# Nanobody changes against a glutamate decarboxylase

The target is glutamate decarboxylase from a Bacillota bacterium, possibly just one domain of it.

Target sequence: MWKVIYIAPSIHVAKRLKELLTAEGLLVTERALGGGETVSHGPIELLVPKSEAAEAHEILNRMLCSQAMGVRPRG

Starting nanobody, numbered sequentially: QVKLEESGGGLVQAGGSLRLSCAASGRTFSILMMGWFRQTPGKERELVAAISRKTGRTHYADSVKGRFTISRDNAKSTVYLQMNSLKPEDTAVYYCAAYLSEILDWYWGPGTQVTVSS

Predicted starting complex, target first:
């Protein structure tokens, strides 16, 4: 069973996160909210298997927190 | 750009074991994950096992957990699937697959037949 873990605002963001999450070892797929066959004008859902959702959220939160919330330099 | 060469398939009795190998060559630096899918006639390909190149994280289909083990040799860009306690329901064409960053999708090898007789 697949679970939505993130709704990306654009195809560019979706592809970047898909690449990063897959590199971390997660199985990731995408689904357009608008129901389009190709690149959608709307948001893109990222999905993982239900058994991996907790780890996916942890990794995603770490990535987004480091970019969206004041990331401190190491030290 | 990436070439996948599979080996190790064949005929085996139920309860037996086989080891599949898949060597990747070419532009292997684009590979994010390698693994194995399988397909029976009339059904879609299903993921059997996968291993992340960077982290070594593994994934298994529920039907093979505890029986199959995926492993890797990153120096040779090679993955192995050790299949133990084989059942007739494991009979399928097994495809080596590489997840390529360039296309953000799986790329499959030619496949090898595994047949488990009861």
């Amino acid at each position: 069973m697949w679970k939505v873990i993130y709704i990306a605002p654009s195809i560019h963001v979706a592809k970047r996160l898909k690449e990063l999450l897959t590199a971390e070892g997660l199985l990731v797929t995408e689904r357009a909210l608008g129901g389009g066959e190709t690149v959608s004008h709307g948001p893109i859902e990222l999905l993982v298997p239900k058994s991996e959702a907790a780890e996916a959220h942890e990794i995603l939160n770490r990535m987004l927190c480091s970019q969206a919330m004041g990331v401190r330099p190491r030290g | 750009q990436v070439k996948l060469e599979e080996s190790g398939g064949g005929l085996v009795q139920a309860g037996g074991s086989l080891r599949l190998s898949c060597a990747a060559s070419g532009r292997t630096f684009s590979i994010l994950m390698m693994g194995w899918f399988r397909q029976t006639p009339g059904k879609e390909r299903e993921l059997v096992a996968a291993i992340s190149r960077k982290t070594g994280r593994t994934h298994y289909a529920d039907s093979v957990k505890g029986r199959f083990t995926i492993s890797r040799d990153n120096a040779k860009s090679t993955v192995y699937l050790q299949m133990n306690s084989l059942k007739p329901e494991d009979t399928a064409v097994y495809y080596c697959a590489a997840y390529l960053s360039e296309i953000l999708d799986w790329y499959w090898g030619p496949g090898t037949q595994v047949t488990v007789s009861s």

All structures and outcomes here are computed predictions, not measurements.

## L32G/R57F

In the starting design, our first incumbent, L32 in CDR1 rests against target T22, and R57 in CDR2 forms a salt bridge with target E55. Does L32G/R57F improve predicted binding?

No, the prediction is a large regression, with no reliable pose. Lost packing, lost charge pairing or both could be responsible.

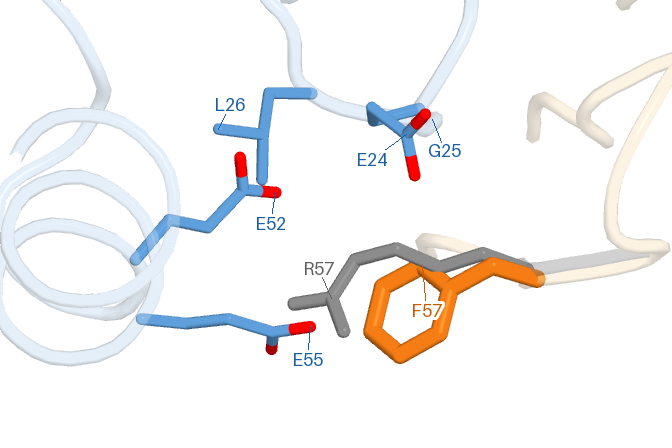
R57F, with the candidate laid onto the earlier design's pose, showing the old side chain in gray, the new in orange, and target residues including E52 and E55 in blue. Here and below, any dashes link polar atoms that lie close in one sampled model; the text follows the consensus of the predictions, so the two can differ.

## S52H

S52 in CDR2 hydrogen-bonds to the backbone of target A23. What happens to binding with S52H?

It is predicted to deteriorate sharply. The candidate cannot be placed with confidence, perhaps because a ring does not fit where serine approaches the target backbone.

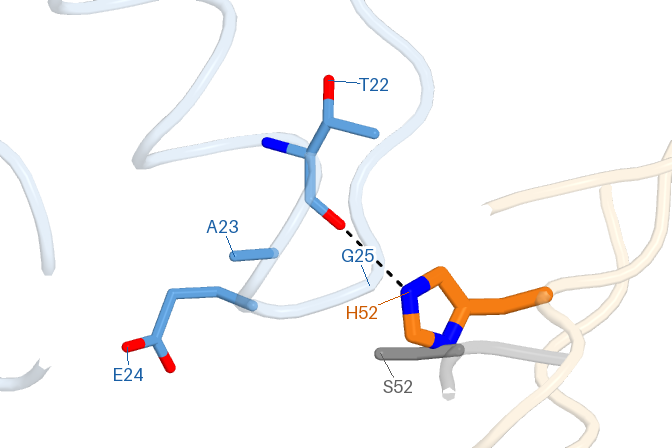
S52H beside target T22, A23, E24 and G25.

## S101R

S101 in CDR3 only grazes target E19. Would S101R be preferred over the incumbent?

Yes, it is predicted to bind better and becomes the incumbent. R101 lies along E19 and forms a salt bridge with it, while binder R57 gains one with target E52. The longer side chain plausibly helps by reaching a surface that serine hardly meets.

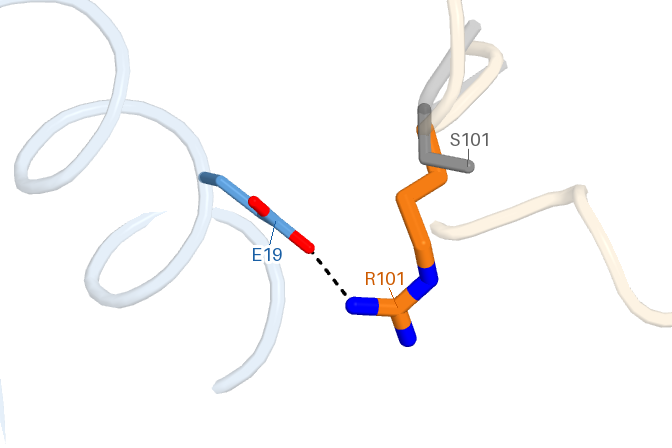
S101R with target E19.

## L104Q

L104 in CDR3 contacts target K15 and E19, and its backbone hydrogen-bonds to target K18. Is L104Q worth synthesizing on the strength of its predicted binding?

No, it is predicted to bind worse. Q104 still touches K15 and hydrogen-bonds to its backbone, but loses E19 and K18, and binder R57 loses its bridge to target E52. Leucine may better suit the nonpolar stems of these charged helix residues.

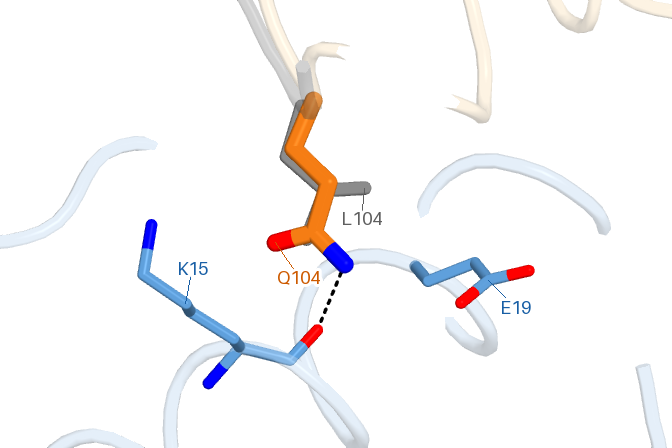
L104Q with target K15 and E19.

## M33I/T55N

M33 in CDR1 lies against target G25 and L27, and T55 in CDR2 against target E24. Does M33I/T55N weaken the modelled interaction?

Yes, it is predicted to weaken it greatly, leaving no dependable pose. Branched isoleucine may fit this target loop less well than flexible methionine, but T55N could equally be at fault.

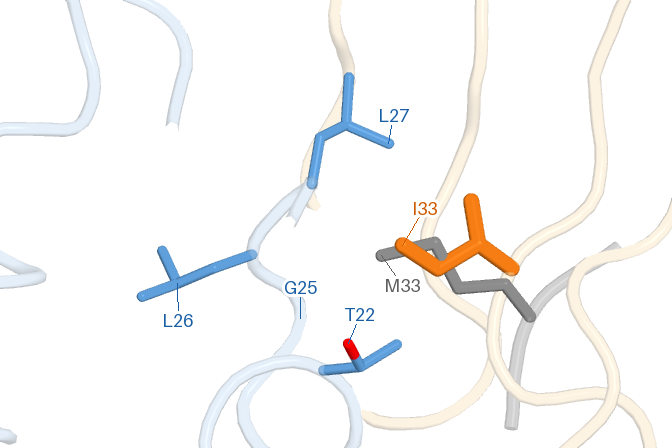
M33I near target T22, G25, L26 and L27.

## K54R

K54 in CDR2 forms a salt bridge with target E24. Is K54R an improvement?

No, predicted binding is neither better nor worse, so lysine stays. R54 keeps the bridge and adds a hydrogen bond to the backbone of target A23. Either positive residue seems adequate, and the extra bond brings no evident benefit.

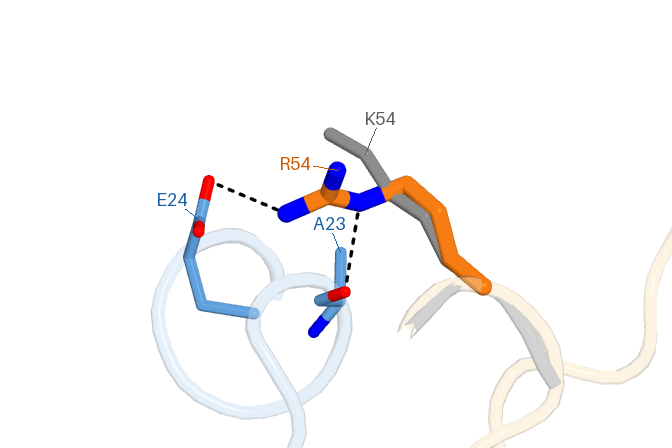
K54R with target A23 and E24.

## Y99V/D105G

In CDR3, Y99 rests on target T22, while D105 has no steady partner. What happens to binding with Y99V/D105G?

It is expected to improve, and both changes enter the incumbent. V99 keeps the T22 contact, and the G105 backbone hydrogen-bonds to target E30. Binder L104 gains target A14 and E30, and binder L32 gains target E19, though contacts with target E24 and G25 are lost. Removing an acid near E30 may let the loop settle closer, but neither change is tested alone.

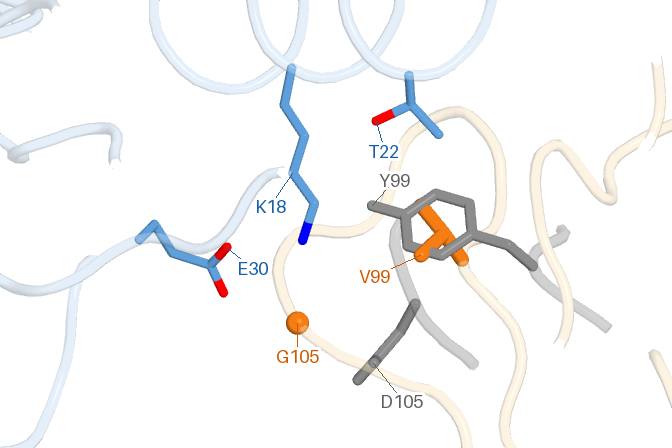
Y99V/D105G with target K18, T22 and E30.

## L32T

Binder L32 now touches target E19 and T22. Would L32T be preferred over the incumbent?

No, the incumbent is expected to bind better. T32 touches and hydrogen-bonds to T22 but no longer reaches E19. Spanning both helix residues with a nonpolar side chain appears to be worth more than the new bond.

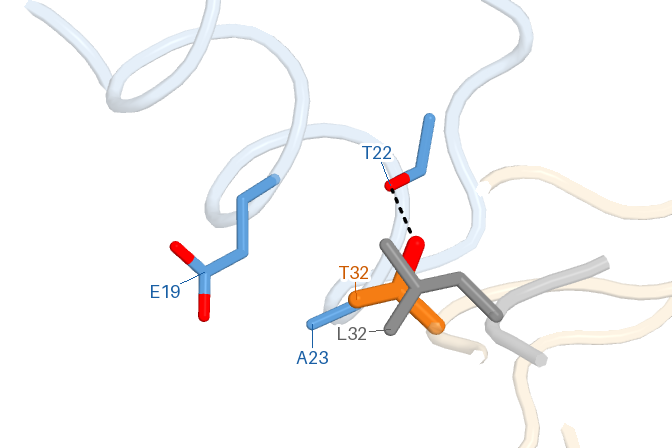
L32T near target E19, T22 and A23.

## H59M

H59 in CDR2 lies against target L26 and L27 and hydrogen-bonds to target E52 and the G25 backbone. Is H59M worth making, judging by its predicted binding?

No, it is expected to bind far worse, and no convincing pose emerges. Methionine offers nonpolar surface but cannot replace the ring's hydrogen bonds, which likely hold this part of the interface in register.

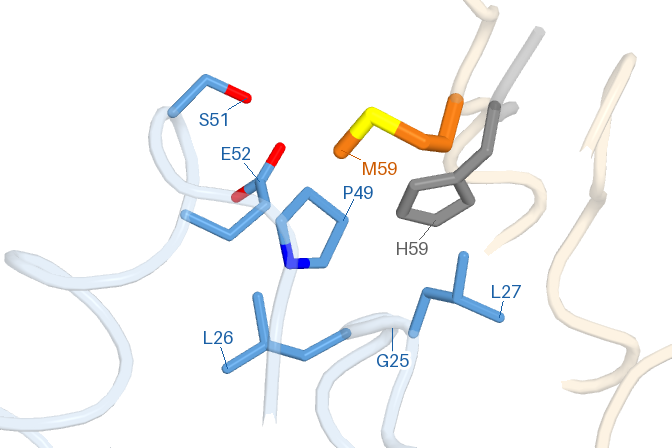
H59M among target G25, L26, L27 and E52.

## R57H/V99H

Binder R57 touches target G25 and pairs with target E55, while binder V99 sits on target T22. Does R57H/V99H weaken the modelled interaction?

Yes, severely in the prediction, which yields no trustworthy pose. Histidine is shorter than arginine and mostly neutral, so the salt bridge probably suffers, although V99H may also contribute.

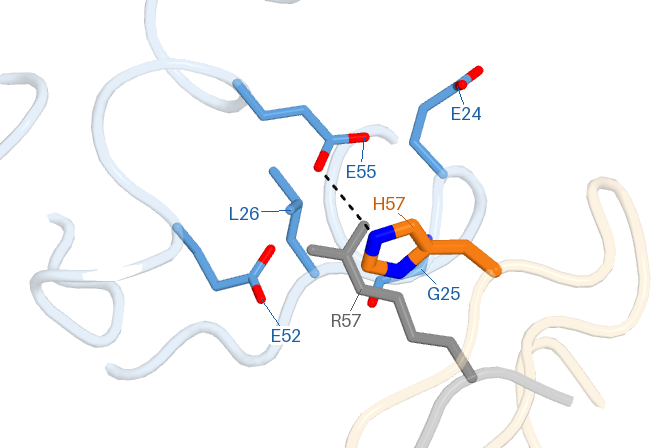
R57H near target G25, E52 and E55.

## L104Y/G105R

Binder L104 now nestles among target I11, A14, K15, K18, E30 and V39, and the binder's G105 backbone bonds to E30. Does L104Y/G105R represent an improvement?

No, it is a large predicted regression. Y104 keeps I11, K15 and E30 and makes a backbone bond to K18, but loses A14 and V39. R105 merely brushes K18, and its backbone bond to E30 is gone. Extra bulk at either position may keep the loop from seating.

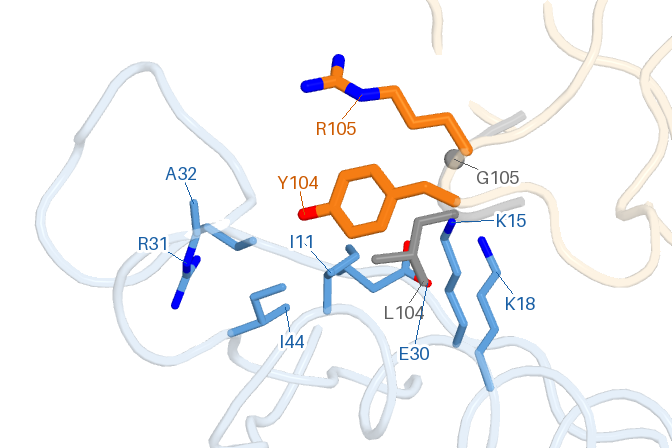
L104Y/G105R with target I11, K15, K18 and E30.

## S52F/R57K

Binder S52 now only skims target T22 and G25, while binder R57 touches G25 and bridges to target E55. What happens to binding with S52F/R57K?

It is predicted to deteriorate greatly, and the pose becomes uncertain. Like histidine, phenylalanine may crowd position 52. Lysine keeps the charge at 57 with less reach, but its own effect cannot be separated here.

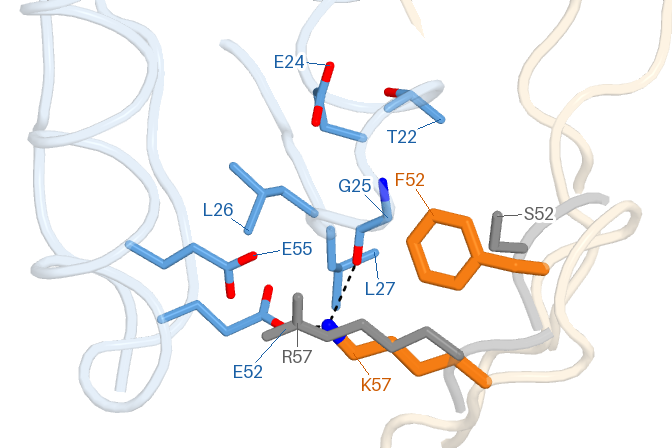
S52F/R57K near target T22, G25, E52 and E55.

## I103E

I103 in CDR3 makes no lasting contact with the target. Would I103E be preferred over the incumbent?

Yes, it is predicted to bind better and is carried forward. E103 only lightly touches target K15 and K18, and the backbone of binder E102 gains a hydrogen bond to target E19. Attraction to the lysines or a small loop shift could explain the gain, though no salt bridge appears.

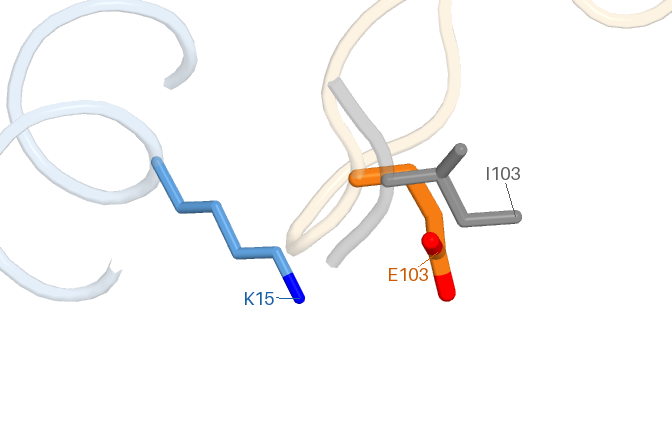
I103E with target K15.

## A50I/E103L

A50 in CDR2 grazes target L27, and binder E103 grazes target K15 and K18. Does its predicted binding make A50I/E103L worth synthesizing?

No, it is predicted to bind much worse. I50 gains no firmer hold on L27, and L103 only brushes K18. Framework L47 loses target L27, while binder H59 loses target L26 and its bond to the target G25 backbone. Isoleucine may displace these neighbors, but the lost charge at 103 could also matter.

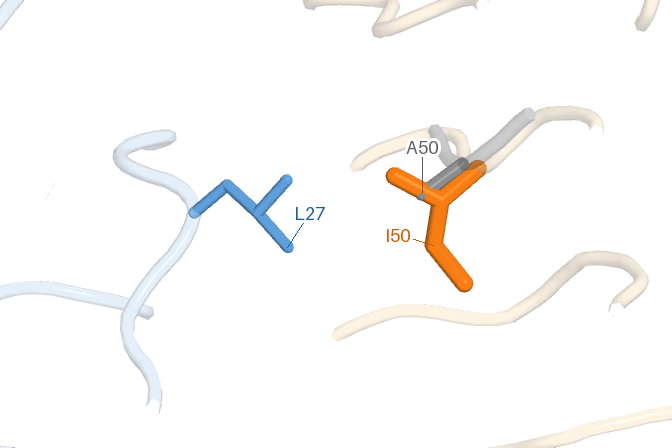
A50I with target L27.

## F29S

F29 in CDR1 has no steady target contact. Does F29S weaken the predicted interaction?

No, the modelled interaction is essentially unaffected, and the incumbent stays. S29 also makes no steady contact, which probably explains the tolerance. Binder T55 regains target E24 without apparent benefit.

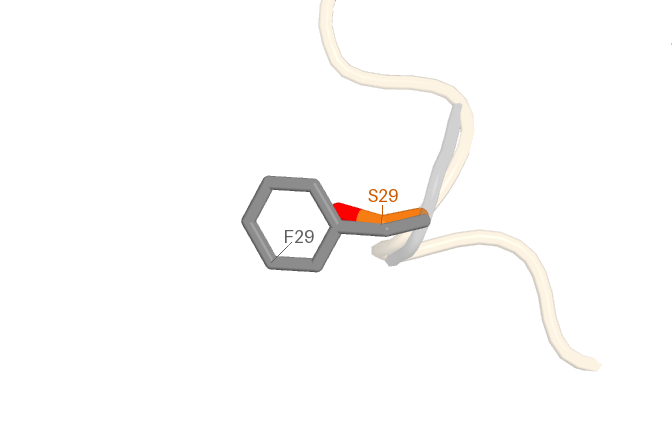
F29S, with no target residue close enough to draw.

## R57Y

Binder R57 now lies against target G25 and E52 and forms salt bridges with target E52 and E55. Is R57Y an improvement?

No, a large regression is predicted, with no credible pose. This change isolates position 57: a neutral ring cannot pair with the glutamates, which suggests that arginine's charge and reach anchor the binder here.

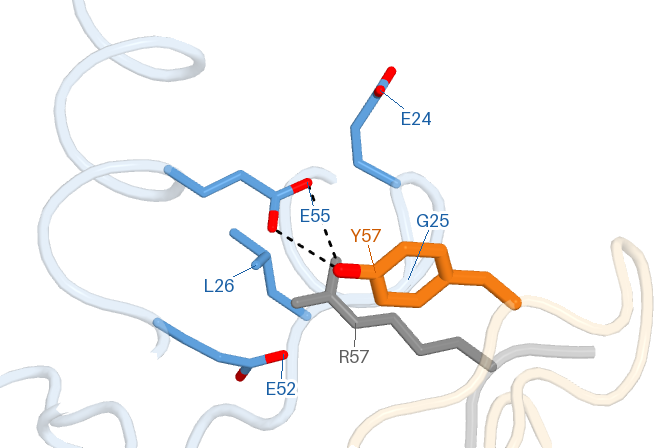
R57Y near target G25, E52 and E55.

## E103D/G105S

Binder E103 lightly touches target K15 and K18, and the backbone of binder G105 hydrogen-bonds to target K18 and E30. What happens to binding with E103D/G105S?

It is expected to fall steeply. Neither new residue holds a steady contact, binder V99 loses target T22, and binder E102 loses its bond to target E19. Renewed contacts with target E24 and G25 do not compensate. The loop may need glycine's backbone freedom, glutamate's length or both.

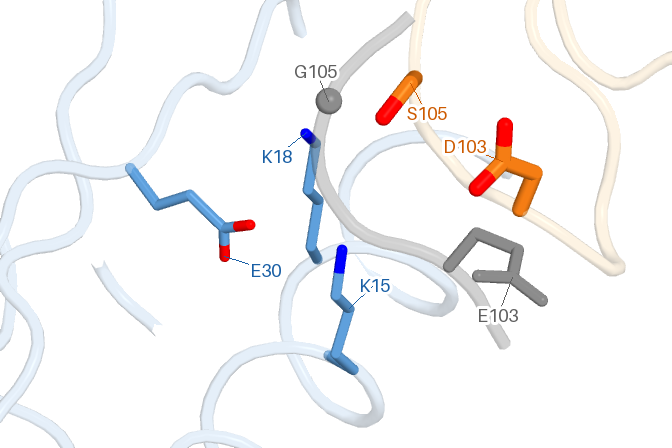
E103D/G105S with target K15, K18 and E30.

## M33F/R101Q

Binder M33 touches target T22 and L27, while binder R101 lies along target E19 and forms a salt bridge with it. Would M33F/R101Q be preferred over the incumbent?

No, the incumbent is predicted to bind far better. F33 adds contacts with target G25 and L26, Q101 keeps only a hydrogen bond to E19, and binder V99 loses T22. The ring may pry its neighbor away, or the lost packing on E19 may matter; the contacts do not settle which.

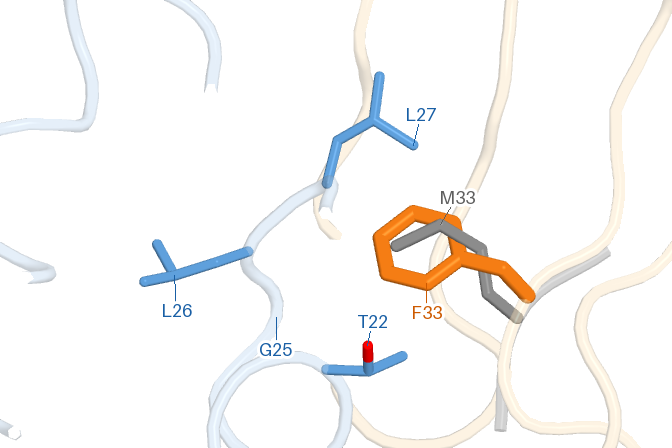
M33F with target T22, G25, L26 and L27.

## R101M

Binder R101 meets target E19 through both packing and charge. Is R101M worth making, going by its predicted affinity?

Probably not; predicted binding looks unchanged, so arginine stays. M101 still lies along E19 without a salt bridge, and binder T55 picks up target E24. This suggests that a long side chain against E19 matters more than its charge.

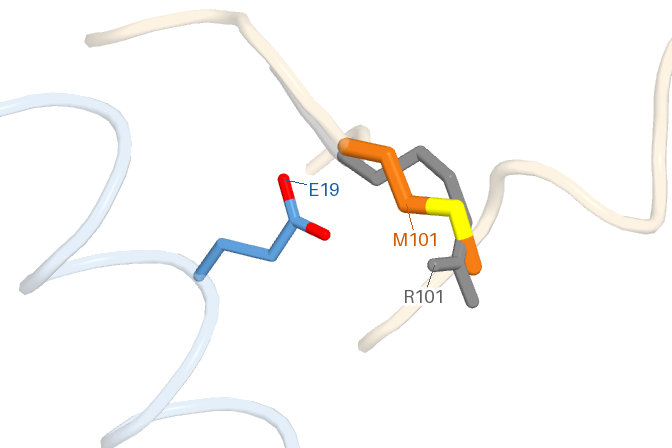
R101M with target E19.

## The best design

The best design carries Y99V/S101R/I103E/D105G, all in CDR3. It is predicted to bind far better than the start, with a confidently modelled interface.

Final sequence: QVKLEESGGGLVQAGGSLRLSCAASGRTFSILMMGWFRQTPGKERELVAAISRKTGRTHYADSVKGRFTISRDNAKSTVYLQMNSLKPEDTAVYYCAAVLREELGWYWGPGTQVTVSS

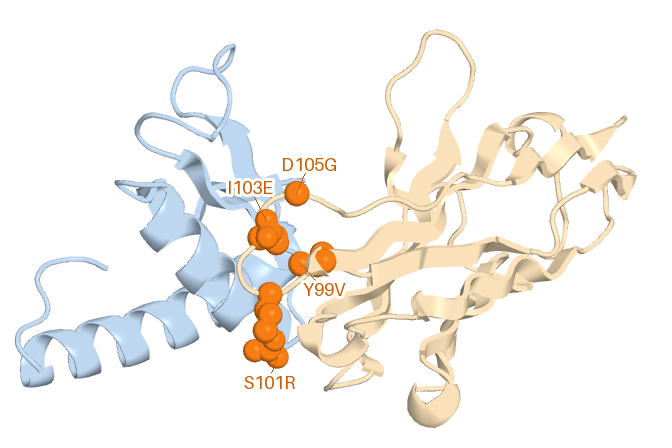
The whole final complex, with the target in pale blue, the binder in pale orange and the changed side chains as orange spheres.

## What this target wants from a binder

Around the target's G25–L27 loop and nearby E52 and E55, the predictions favor the original residues: R57 for salt bridges, H59 for hydrogen bonds and packing, and M33 and L47 against target L27, which binder W106 also covers. Position 52 seems to need a small side chain.

Along the target helix from I11 to T22, they favor leucine at binder positions 32 and 104, a long side chain such as arginine or methionine at 101, and glutamate at 103 near the target's lysines. V99 and G105 are favored as a pair, with valine on target T22 and the glycine backbone bonding to target K18 and E30.

The predictions argue against a ring at 52 or 57, methionine at 59, and trading either leucine's packing for a polar group. Added bulk at 33, 50, 104 or 105 is suspect, though seen only in paired changes. F29S and K54R are tolerated but offer no predicted gain.